# Shaping a minibinder against ClpS

The target is ClpS from Pseudomonadota, an adapter protein that delivers substrates to the ATP-dependent Clp protease.

Target sequence: MMFPVSTTQPVRAMADKDDGSPGTPGVGIATRTRAKAKKPSMYKVLLLNDDYTPMEFVVMVLQRFFNMDIEQATQVMLHVHQQGVGVCGVFSYEVAETKVNQVMDAARQNQHPLQCTLEKA

The site combines a loop with neighboring helices, and the binder is a 63-residue miniprotein.

Starting binder: SEIPEKVIYEMFKIAQKMKEGTASKEDKKEMKRLLKEHKKYFEEDPYLYRFYKEAVEIYKRAN

Co-folded model of the target and the binder:
Amino acid sequence: MMFPVSTTQPVRAMADKDDGSPGTPGVGIATRTRAKAKKPSMYKVLLLNDDYTPMEFVVMVLQRFFNMDIEQATQVMLHVHQQGVGVCGVFSYEVAETKVNQVMDAARQNQHPLQCTLEKA
Amino acid sequence: SEIPEKVIYEMFKIAQKMKEGTASKEDKKEMKRLLKEHKKYFEEDPYLYRFYKEAVEIYKRAN
């Protein structure tokens, strides 16, 4: 059962860190400002060069998990090889994390040292 | 040592057809040409050369 948002309010002693703020009593007048919606932070998914993972595996990863055609996947693979790192795509945090896990799982299953990570865009 | 990316992805496409047994006579002729014409560029980069050698083996098995 989810904890109510406003909670309970026998004092502003909600489970949050009520650091001695004189809580608004639960019956008193409480004015709430509606929080503004924030745009989610976006994350780049990165591949790192390693000189051991076969080129065709890197291309396959880019095609399968990042929806690249062979031309784009080859271009990105060569960029990773030549520059040490390349961007596979930009996603919300949860999608980026899923993409990283998919790549890492596929690499591990095929015994390749390919490394994939994310960083805030 | 740079190699045209078009050469590499054409080799990927033909190699896949060869492994699947669907490469045409024209595909095999084109792979032979790519392997011959670009060997020098692949040889200059050990990582790229590993792919080149694999492509040579795939070509030999399909012929």

On ClpS, the loop runs from Asn49 to Pro54. The helices supply hydrophobic side chains such as Met55, Val59, Ile70 and Leu78, among polar ones such as Glu56, Glu71 and His81. Every structure and binding outcome here comes from prediction, and none from measurement.

Each design is compared with the parent, the best design up to that point. Swapped residues always belong to the binder, and the partners they touch belong to the target.

## Helix 1 and the surface around target Met55

What happens with Glu2 to Arg, Phe12 to Tyr and Leu48 to Asn? Glu2 has no steady partner, Phe12 nestles among target Met55, Glu56, Val59, Ile70 and Met77, and Leu48 leans on Met55. The design scores far below the parent, with no reliable placement on ClpS. Adding polar groups to a largely greasy contact is a plausible cause.

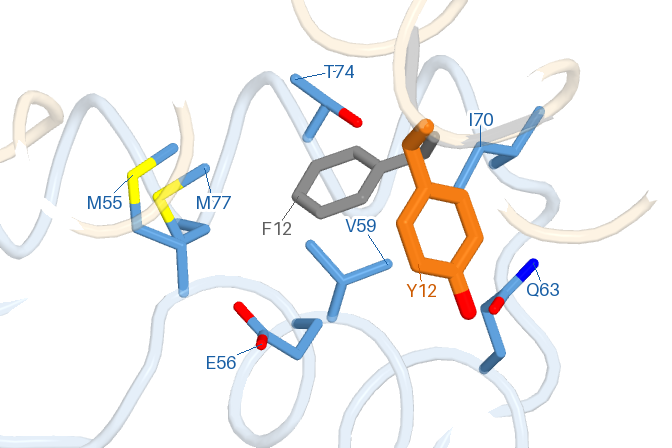
Phe12 to Tyr, overlaid on the parent's pose near target Met55, Val59 and Ile70, with the old side chain gray, the new one orange and target residues blue. Each close-up shows one of several predicted models, with close polar atoms joined by dashes; a bond that most other predictions lack is treated as absent in the text.

How about Phe12 to Ile, Phe51 to Leu and Glu54 to Ala? Both rings touch target Met55, while Glu54 sits near the like-charged Glu56. Predicted affinity decreases sharply. Leu51 still reaches Met55, but Ile12 keeps only Glu56 and Val59. The binder shifts, and its Asp45 loses a hydrogen bond to target His81. These losses seem to outweigh both the relief of repulsion and new hydrogen bonds from binder Glu5 and Gln16.

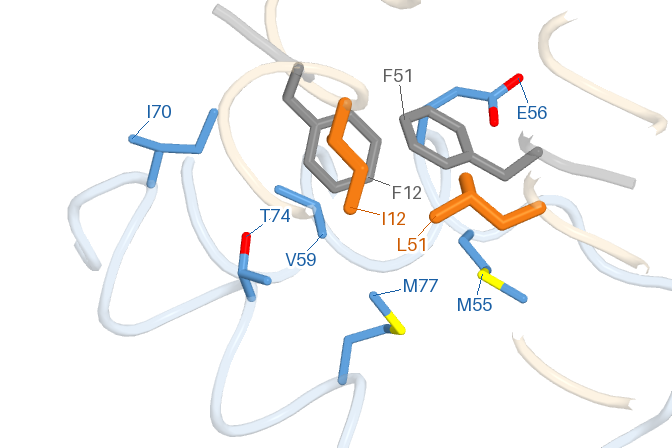
Phe12 to Ile and Phe51 to Leu, with target Met55, Glu56 and Val59.

What do Glu2 to Gln, Glu5 to Arg, Ile8 to Ala and Tyr9 to His do together? Glu2 is free, Glu5 touches target Gln75, Ile8 meets Met55, Thr74 and Leu78, and Tyr9 covers Ile70, Glu71 and Thr74. This design scores well below the parent and has no dependable pose. Smaller side chains at 8 and 9 may leave too little hydrophobic surface.

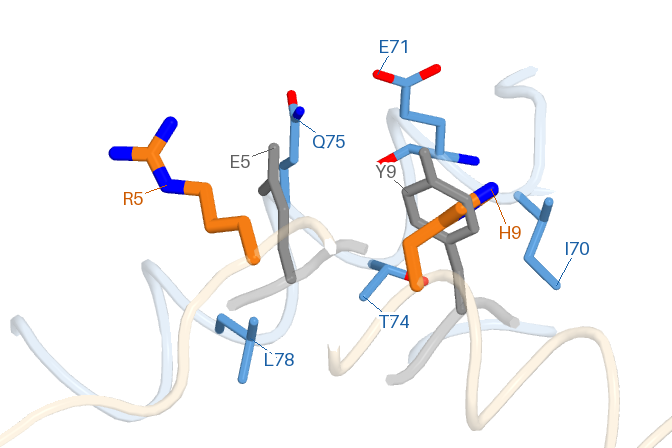
Tyr9 to His and Glu5 to Arg, with target Ile70, Glu71, Thr74 and Gln75.

Next, what about Glu5 to Ala, Tyr9 to Arg and Lys13 to Arg? Glu5 rests on target Gln75, and both Tyr9 and Lys13 touch Ile70. Predicted affinity decreases. Ala5 only grazes the target, Arg9 keeps Glu71 and Thr74, and Arg13 has no lasting contact. Neither arginine covers Ile70, which may explain the drop.

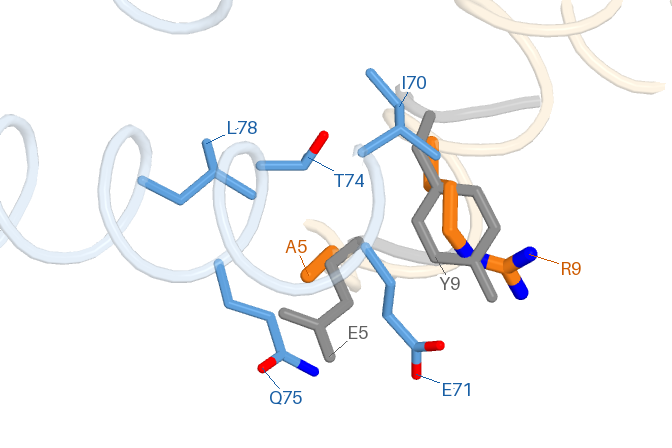
Tyr9 to Arg and Glu5 to Ala, with target Ile70, Glu71, Thr74 and Gln75.

How does Phe12 to Tyr fare alongside Phe51 to Arg and Glu54 to Gln? The two phenylalanines share target Met55, and Glu54 faces Glu56. The result scores far below the parent, and no convincing complex forms. Both designs with Tyr12 suggest that a hydroxyl is unwelcome here, although each carries other polar swaps.

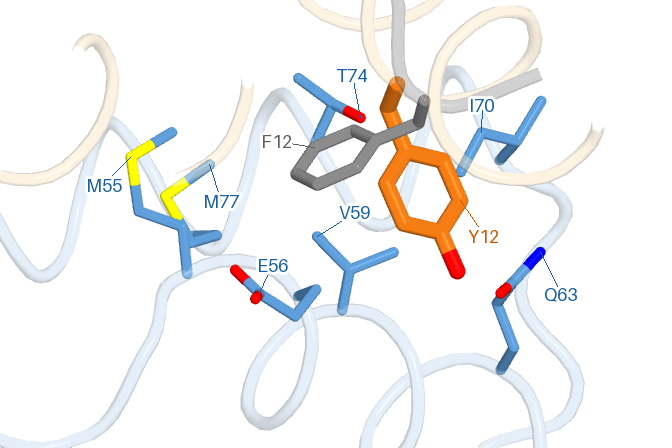
Phe12 to Tyr, overlaid on the parent's pose near target Met55, Val59 and Met77.

## Where the helices meet the target's loop and Thr74

What follows from Ile8 to Leu, Phe12 to Val and Tyr47 to Arg? Ile8 and Phe12 flank target Met55. Tyr47 lies against Asp51, Thr53, Met55 and His81, and hydrogen-bonds to the backbone of Thr53 and Met55. Predicted affinity is essentially unchanged, and the parent stays. The binder moves: Leu8 touches Thr74, Val12 touches Val59 and Ile70, and Arg47 ends up at Gln82. New hydrogen bonds, from binder Tyr9 to target Gln75 and binder Gln16 to target Gln63, may offset the lost loop contacts.

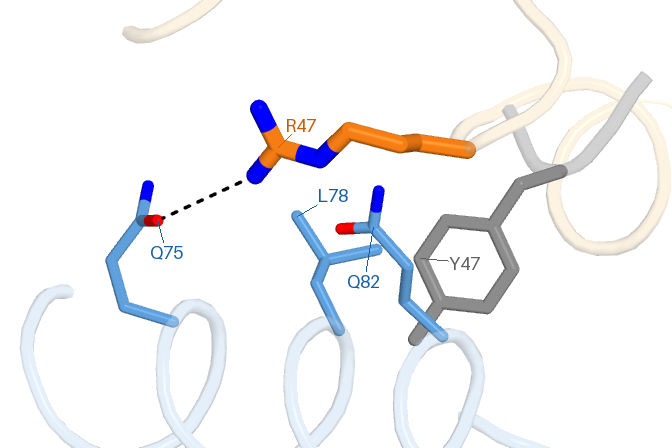
Tyr47 to Arg, with the parent overlaid on the new pose, near target Gln75, Leu78 and Gln82.

Where do Phe12 to Glu, Tyr47 to Ile, Phe51 to Tyr and Glu54 to Leu lead? The three aromatic residues surround target Met55, Tyr47 also bonds to the loop, and Glu54 neighbors Glu56. Predicted affinity decreases steeply, leaving no trustworthy pose. Glu12 would bring a charge into hydrophobic surroundings, and the side chain of Ile47 cannot hydrogen-bond, so either could contribute.

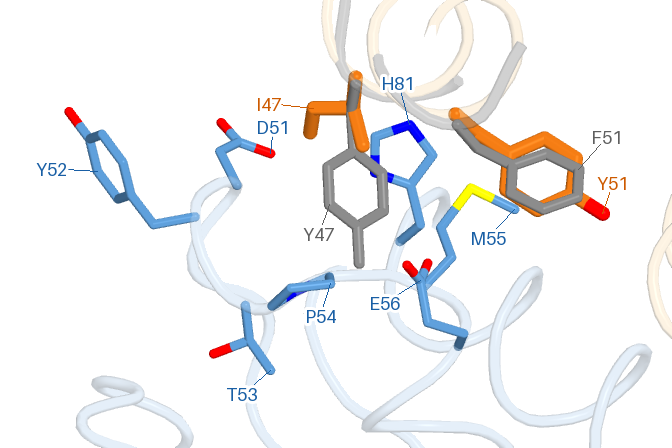
Tyr47 to Ile and Phe51 to Tyr, overlaid on the parent's pose near target Thr53, Met55 and His81.

What about Tyr9 to Trp, Arg50 to His and Phe51 to Asn? Tyr9 spans target Ile70, Glu71 and Thr74, Arg50 brushes Asp51 and Tyr52, and Phe51 touches Met55. The design scores far below the parent and cannot be placed with confidence. Tryptophan may be too bulky, or asparagine too polar to replace a ring.

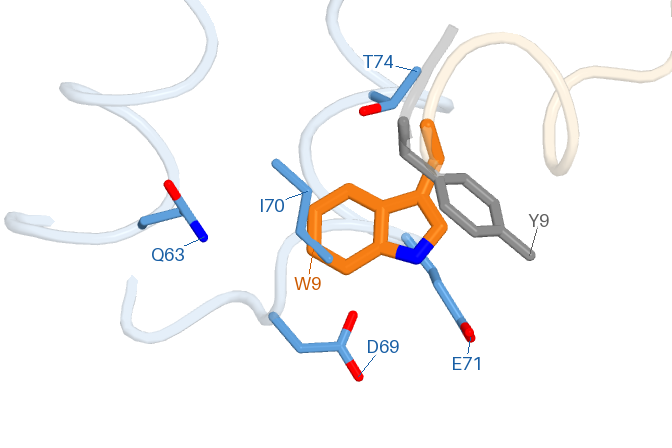
Tyr9 to Trp, overlaid on the parent's pose near target Ile70, Glu71 and Thr74.

How do Val7 to Ala, Phe12 to Leu, Tyr47 to Lys and Glu54 to Ser combine? Val7 has no partner, Phe12 fills the patch around target Val59, Tyr47 bonds to the Thr53 and Met55 backbone, and Glu54 is close to Glu56. Predicted affinity increases, and all four swaps pass into the new parent.

Lys47 hydrogen-bonds to target Asn49 and the backbone of Asp50 and Thr53, while resting against Asp51, Met55 and His81. Its flexible chain and positive tip seem well suited to this acidic loop. Leu12 keeps Glu56, Val59 and Ile70, Ser54 removes a like-charge pairing, and Ala7 stays clear of ClpS. No single swap can claim the gain.

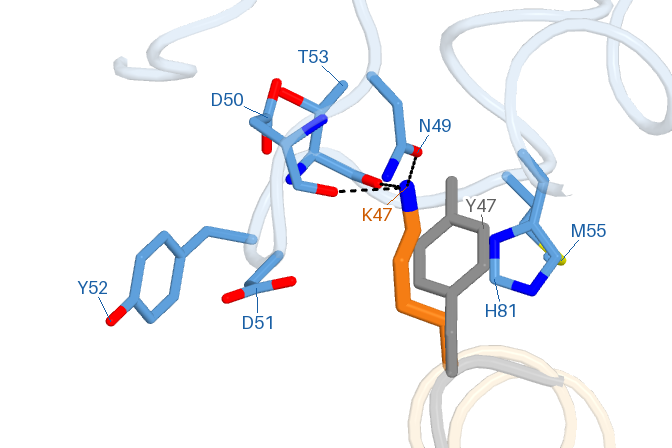
Tyr47 to Lys, with target Asn49, Asp50, Asp51, Thr53 and His81.

## Along the target helix from Ile70 to Gln82

What comes of Ile3 to Val, Glu5 to Lys, Ile8 to Val and Asp45 to Ser? Ile3 has no steady contact, Glu5 touches target Gln75 and Leu78, Ile8 touches Thr74 and Leu78, and Asp45 hydrogen-bonds to His81. The design scores well below its parent, with no settled pose. Shorter side chains at 8 and 45 may fall short of their partners.

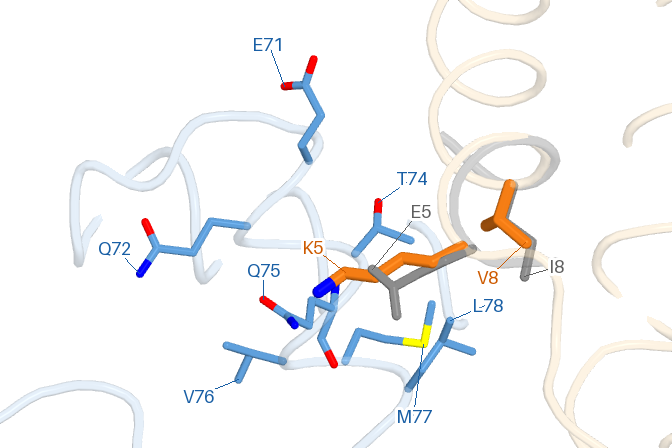
Ile8 to Val and Glu5 to Lys, overlaid on the parent's pose near target Thr74, Gln75 and Leu78.

And Glu5 to Tyr, Tyr9 to Gln and Leu48 to Thr? These positions cover target Gln75 and Leu78, the Ile70 patch, and Met55, respectively. Predicted affinity decreases greatly, and the binder's position is uncertain. More polar residues at 9 and 48 probably cover those hydrophobic partners less well.

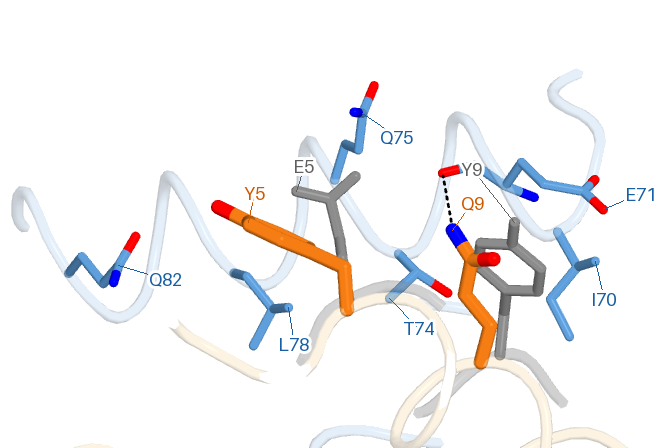
Tyr9 to Gln and Glu5 to Tyr, with target Ile70, Thr74, Gln75 and Leu78.

What is the effect of Tyr9 to Arg, Asp45 to Thr, Leu48 to Ala and Arg50 to Met? Tyr9 lies over target Ile70, Glu71 and Thr74, and Leu48 touches Met55. Asp45 bonds to His81, and Arg50 to the Asp51 backbone. This combination scores far below the parent. The binder slides, taking Arg9 to Thr74, Leu78 and a hydrogen bond with Gln75. Ala48 still meets Met55, but Thr45 and Met50 make no hydrogen bonds to ClpS. Losing those anchors and Leu12's contact with target Ile70 likely costs more than the new contacts return.

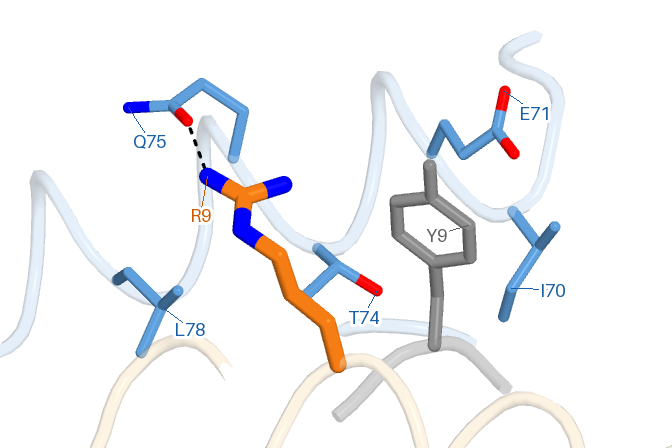
Tyr9 to Arg, with target Ile70, Thr74, Gln75 and Leu78.

How does the binder respond to Glu5 to Pro, Leu48 to Ile and Phe51 to His? Glu5 sits on target Gln75 and Leu78, Leu48 meets Met55, and Phe51 now only skims Met55 and Glu56. There is a large decrease in predicted affinity, and no credible pose. The contacts offer little explanation, though the swaps may disturb the binder's own helix packing.

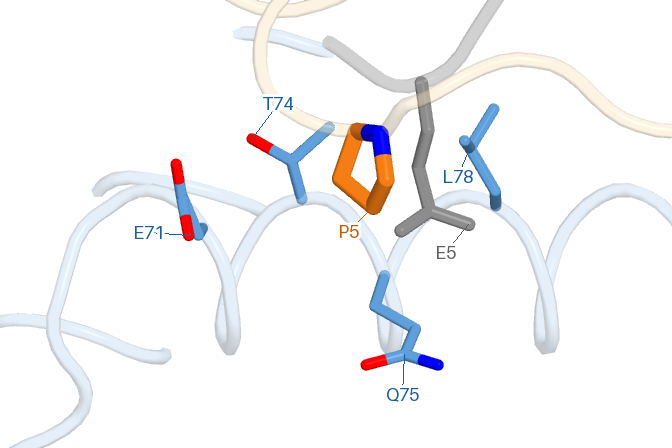
Glu5 to Pro, with target Thr74, Gln75 and Leu78.

What do Ile3 to Pro, Tyr9 to Leu and Ala15 to Tyr bring? Ile3 and Ala15 have no steady partners, while Tyr9 covers target Ile70, Glu71 and Thr74. The design scores above the parent and replaces it, carrying all three swaps forward.

Leu9 keeps the same partners, Tyr15 adds packing against target Glu56, and Pro3 stays off the interface. Binder Lys13 gains a salt bridge to target Glu71, and binder Gln16 a hydrogen bond to target Gln63. Leu12 trades Ile70 for Thr74. A compact leucine may let helix 1 seat differently, but its share cannot be separated from that of the other swaps.

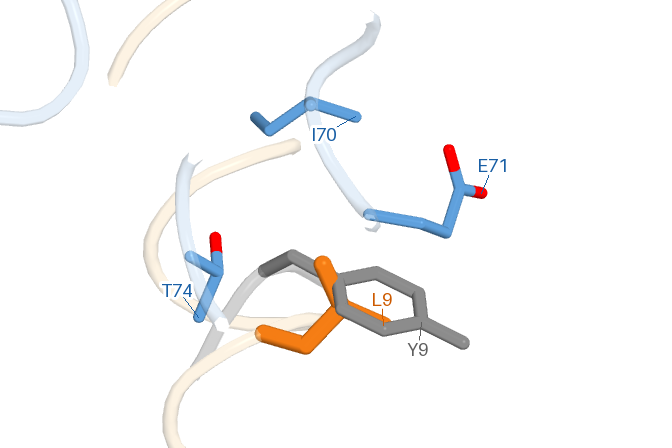
Tyr9 to Leu, with target Ile70, Glu71 and Thr74.

## Target Val59 and the edges of the site

What happens with Ile8 to Phe, Leu12 to Lys and Arg50 to Ile? Ile8 touches target Leu78, and Leu12 sits among Glu56, Val59 and Thr74. Arg50 rests on Pro54 and bonds to the Tyr52 backbone. Predicted affinity decreases sharply, with no reliable complex. Like Glu12, Lys12 would put a charge against hydrophobic surface, though crowding at 8 or the lost bond at 50 could also matter.

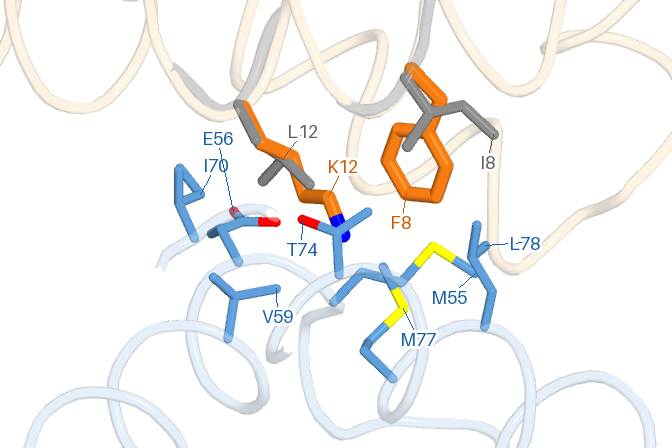
Leu12 to Lys and Ile8 to Phe, overlaid on the parent's pose near target Met55, Val59 and Leu78.

How do Leu9 to Val, Lys13 to Ile, Lys47 to Arg and Phe51 to Tyr compare? Leu9 and Lys13 share target Ile70 and Glu71, Lys47 bonds into the loop, and Phe51 touches Glu56. The design scores far below the parent. Arg47 preserves the loop hydrogen bonds and Tyr51 keeps Glu56, so more of the cost may lie in helix 1. There Val9 loses Ile70, Ile13 cannot form the salt bridge, and Leu12 and Gln16 let go of target Val59 and Gln63.

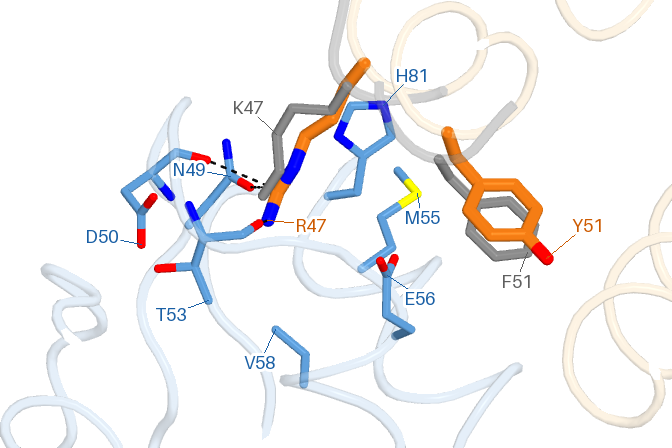
Lys47 to Arg and Phe51 to Tyr, with target Asn49, Asp50, Thr53 and Glu56.

What about Glu5 to Tyr, Tyr15 to Trp, Asp45 to Tyr and Phe51 to His? Glu5 touches target Leu78 and bonds to Gln82, Tyr15 and Phe51 flank Glu56, and Asp45 bonds to His81. Predicted affinity decreases a great deal. Tyr5 spreads over Thr74, Gln75 and Leu78 and bonds to the Glu71 backbone, Trp15 keeps Glu56, and His51 meets Met55. However, neither Tyr45 nor Lys47 holds His81, and Leu12 leaves Val59. Added contact at the rim apparently does not repay these losses.

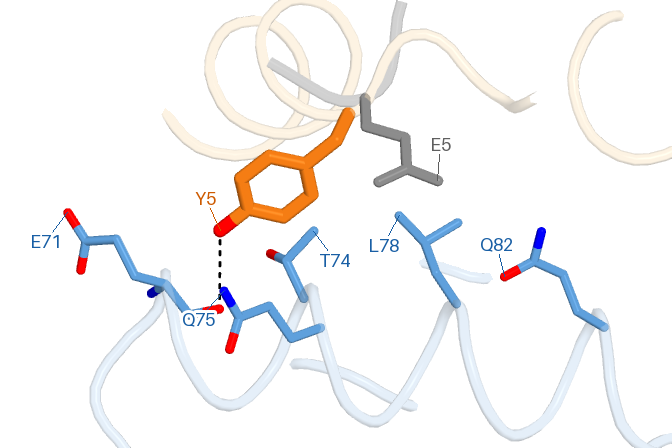
Glu5 to Tyr, with target Glu71, Thr74, Gln75 and Leu78.

Where do Pro3 to Ser, Lys47 to Tyr, Arg50 to Glu and Ser54 to Glu leave things? Pro3 is free, Lys47 and Arg50 bond to the target's loop, and Ser54 bonds to Glu56. The design scores about level with the parent, which is kept. Tyr47 regains its backbone bonds to Thr53 and Met55, Glu50 has no steady partner, and Glu54 again faces a like charge. Renewed packing of binder Leu12 and Phe51 on target Met55 may compensate. The tie also cautions against crediting the earlier gain to Lys47 or Ser54 alone.

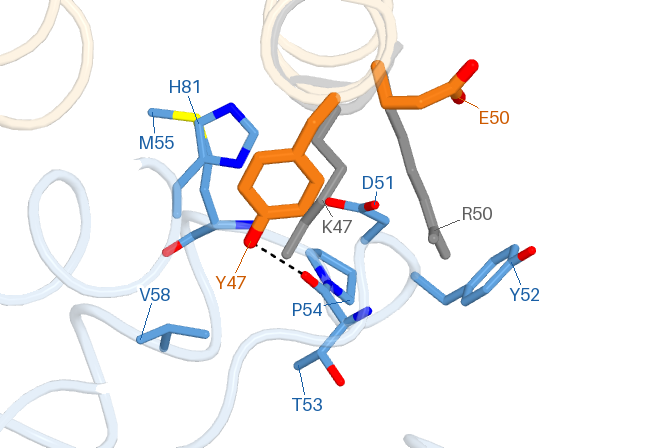
Lys47 to Tyr and Arg50 to Glu, with target Asp51, Tyr52, Thr53 and Met55.

## What ClpS asks of a binder

The best design carries Pro3, Ala7, Leu9, Leu12, Tyr15, Lys47 and Ser54. It scores far above the start, and its predicted interface is confident.

Final binder: SEPPEKAILEMLKIYQKMKEGTASKEDKKEMKRLLKEHKKYFEEDPKLYRFYKSAVEIYKRAN

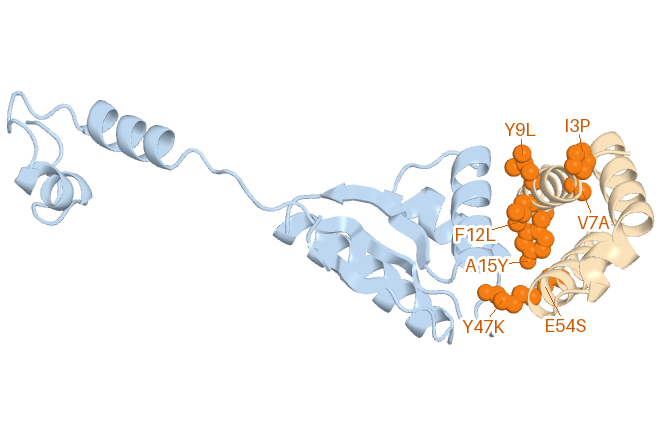
The final complex, with ClpS pale blue, the binder pale orange and side chains that differ from the start as orange spheres.

Because the swaps come in groups, the lessons are patterns rather than single-residue proofs. On helix 1, the predictions favor medium-sized hydrophobic side chains: Ile8 against target Leu78, Leu9 against Ile70 and Thr74, and Leu12 against Val59. Around them, binder Lys13 pairs with target Glu71, Gln16 bonds to Gln63, Glu5 bonds to Gln82, and Tyr15 rests on Glu56.

At the other side of the site, they favor a long hydrogen-bond donor at binder position 47 that reaches the target's loop backbone, with lysine and tyrosine both workable. Binder Asp45 holds target His81, while Leu48 and Phe51 cover Met55 and Glu56. Arg50 and Ser54 add hydrogen bonds but appear more negotiable.

The predictions disfavor charged or polar side chains at binder positions 9 and 12, apart from the starting Tyr9, and designs that uncover target Ile70 or Val59 mostly fare poorly. Every design that replaces binder Glu5, Asp45, Leu48 or Phe51 scores below its parent, so those are the residues to leave in place.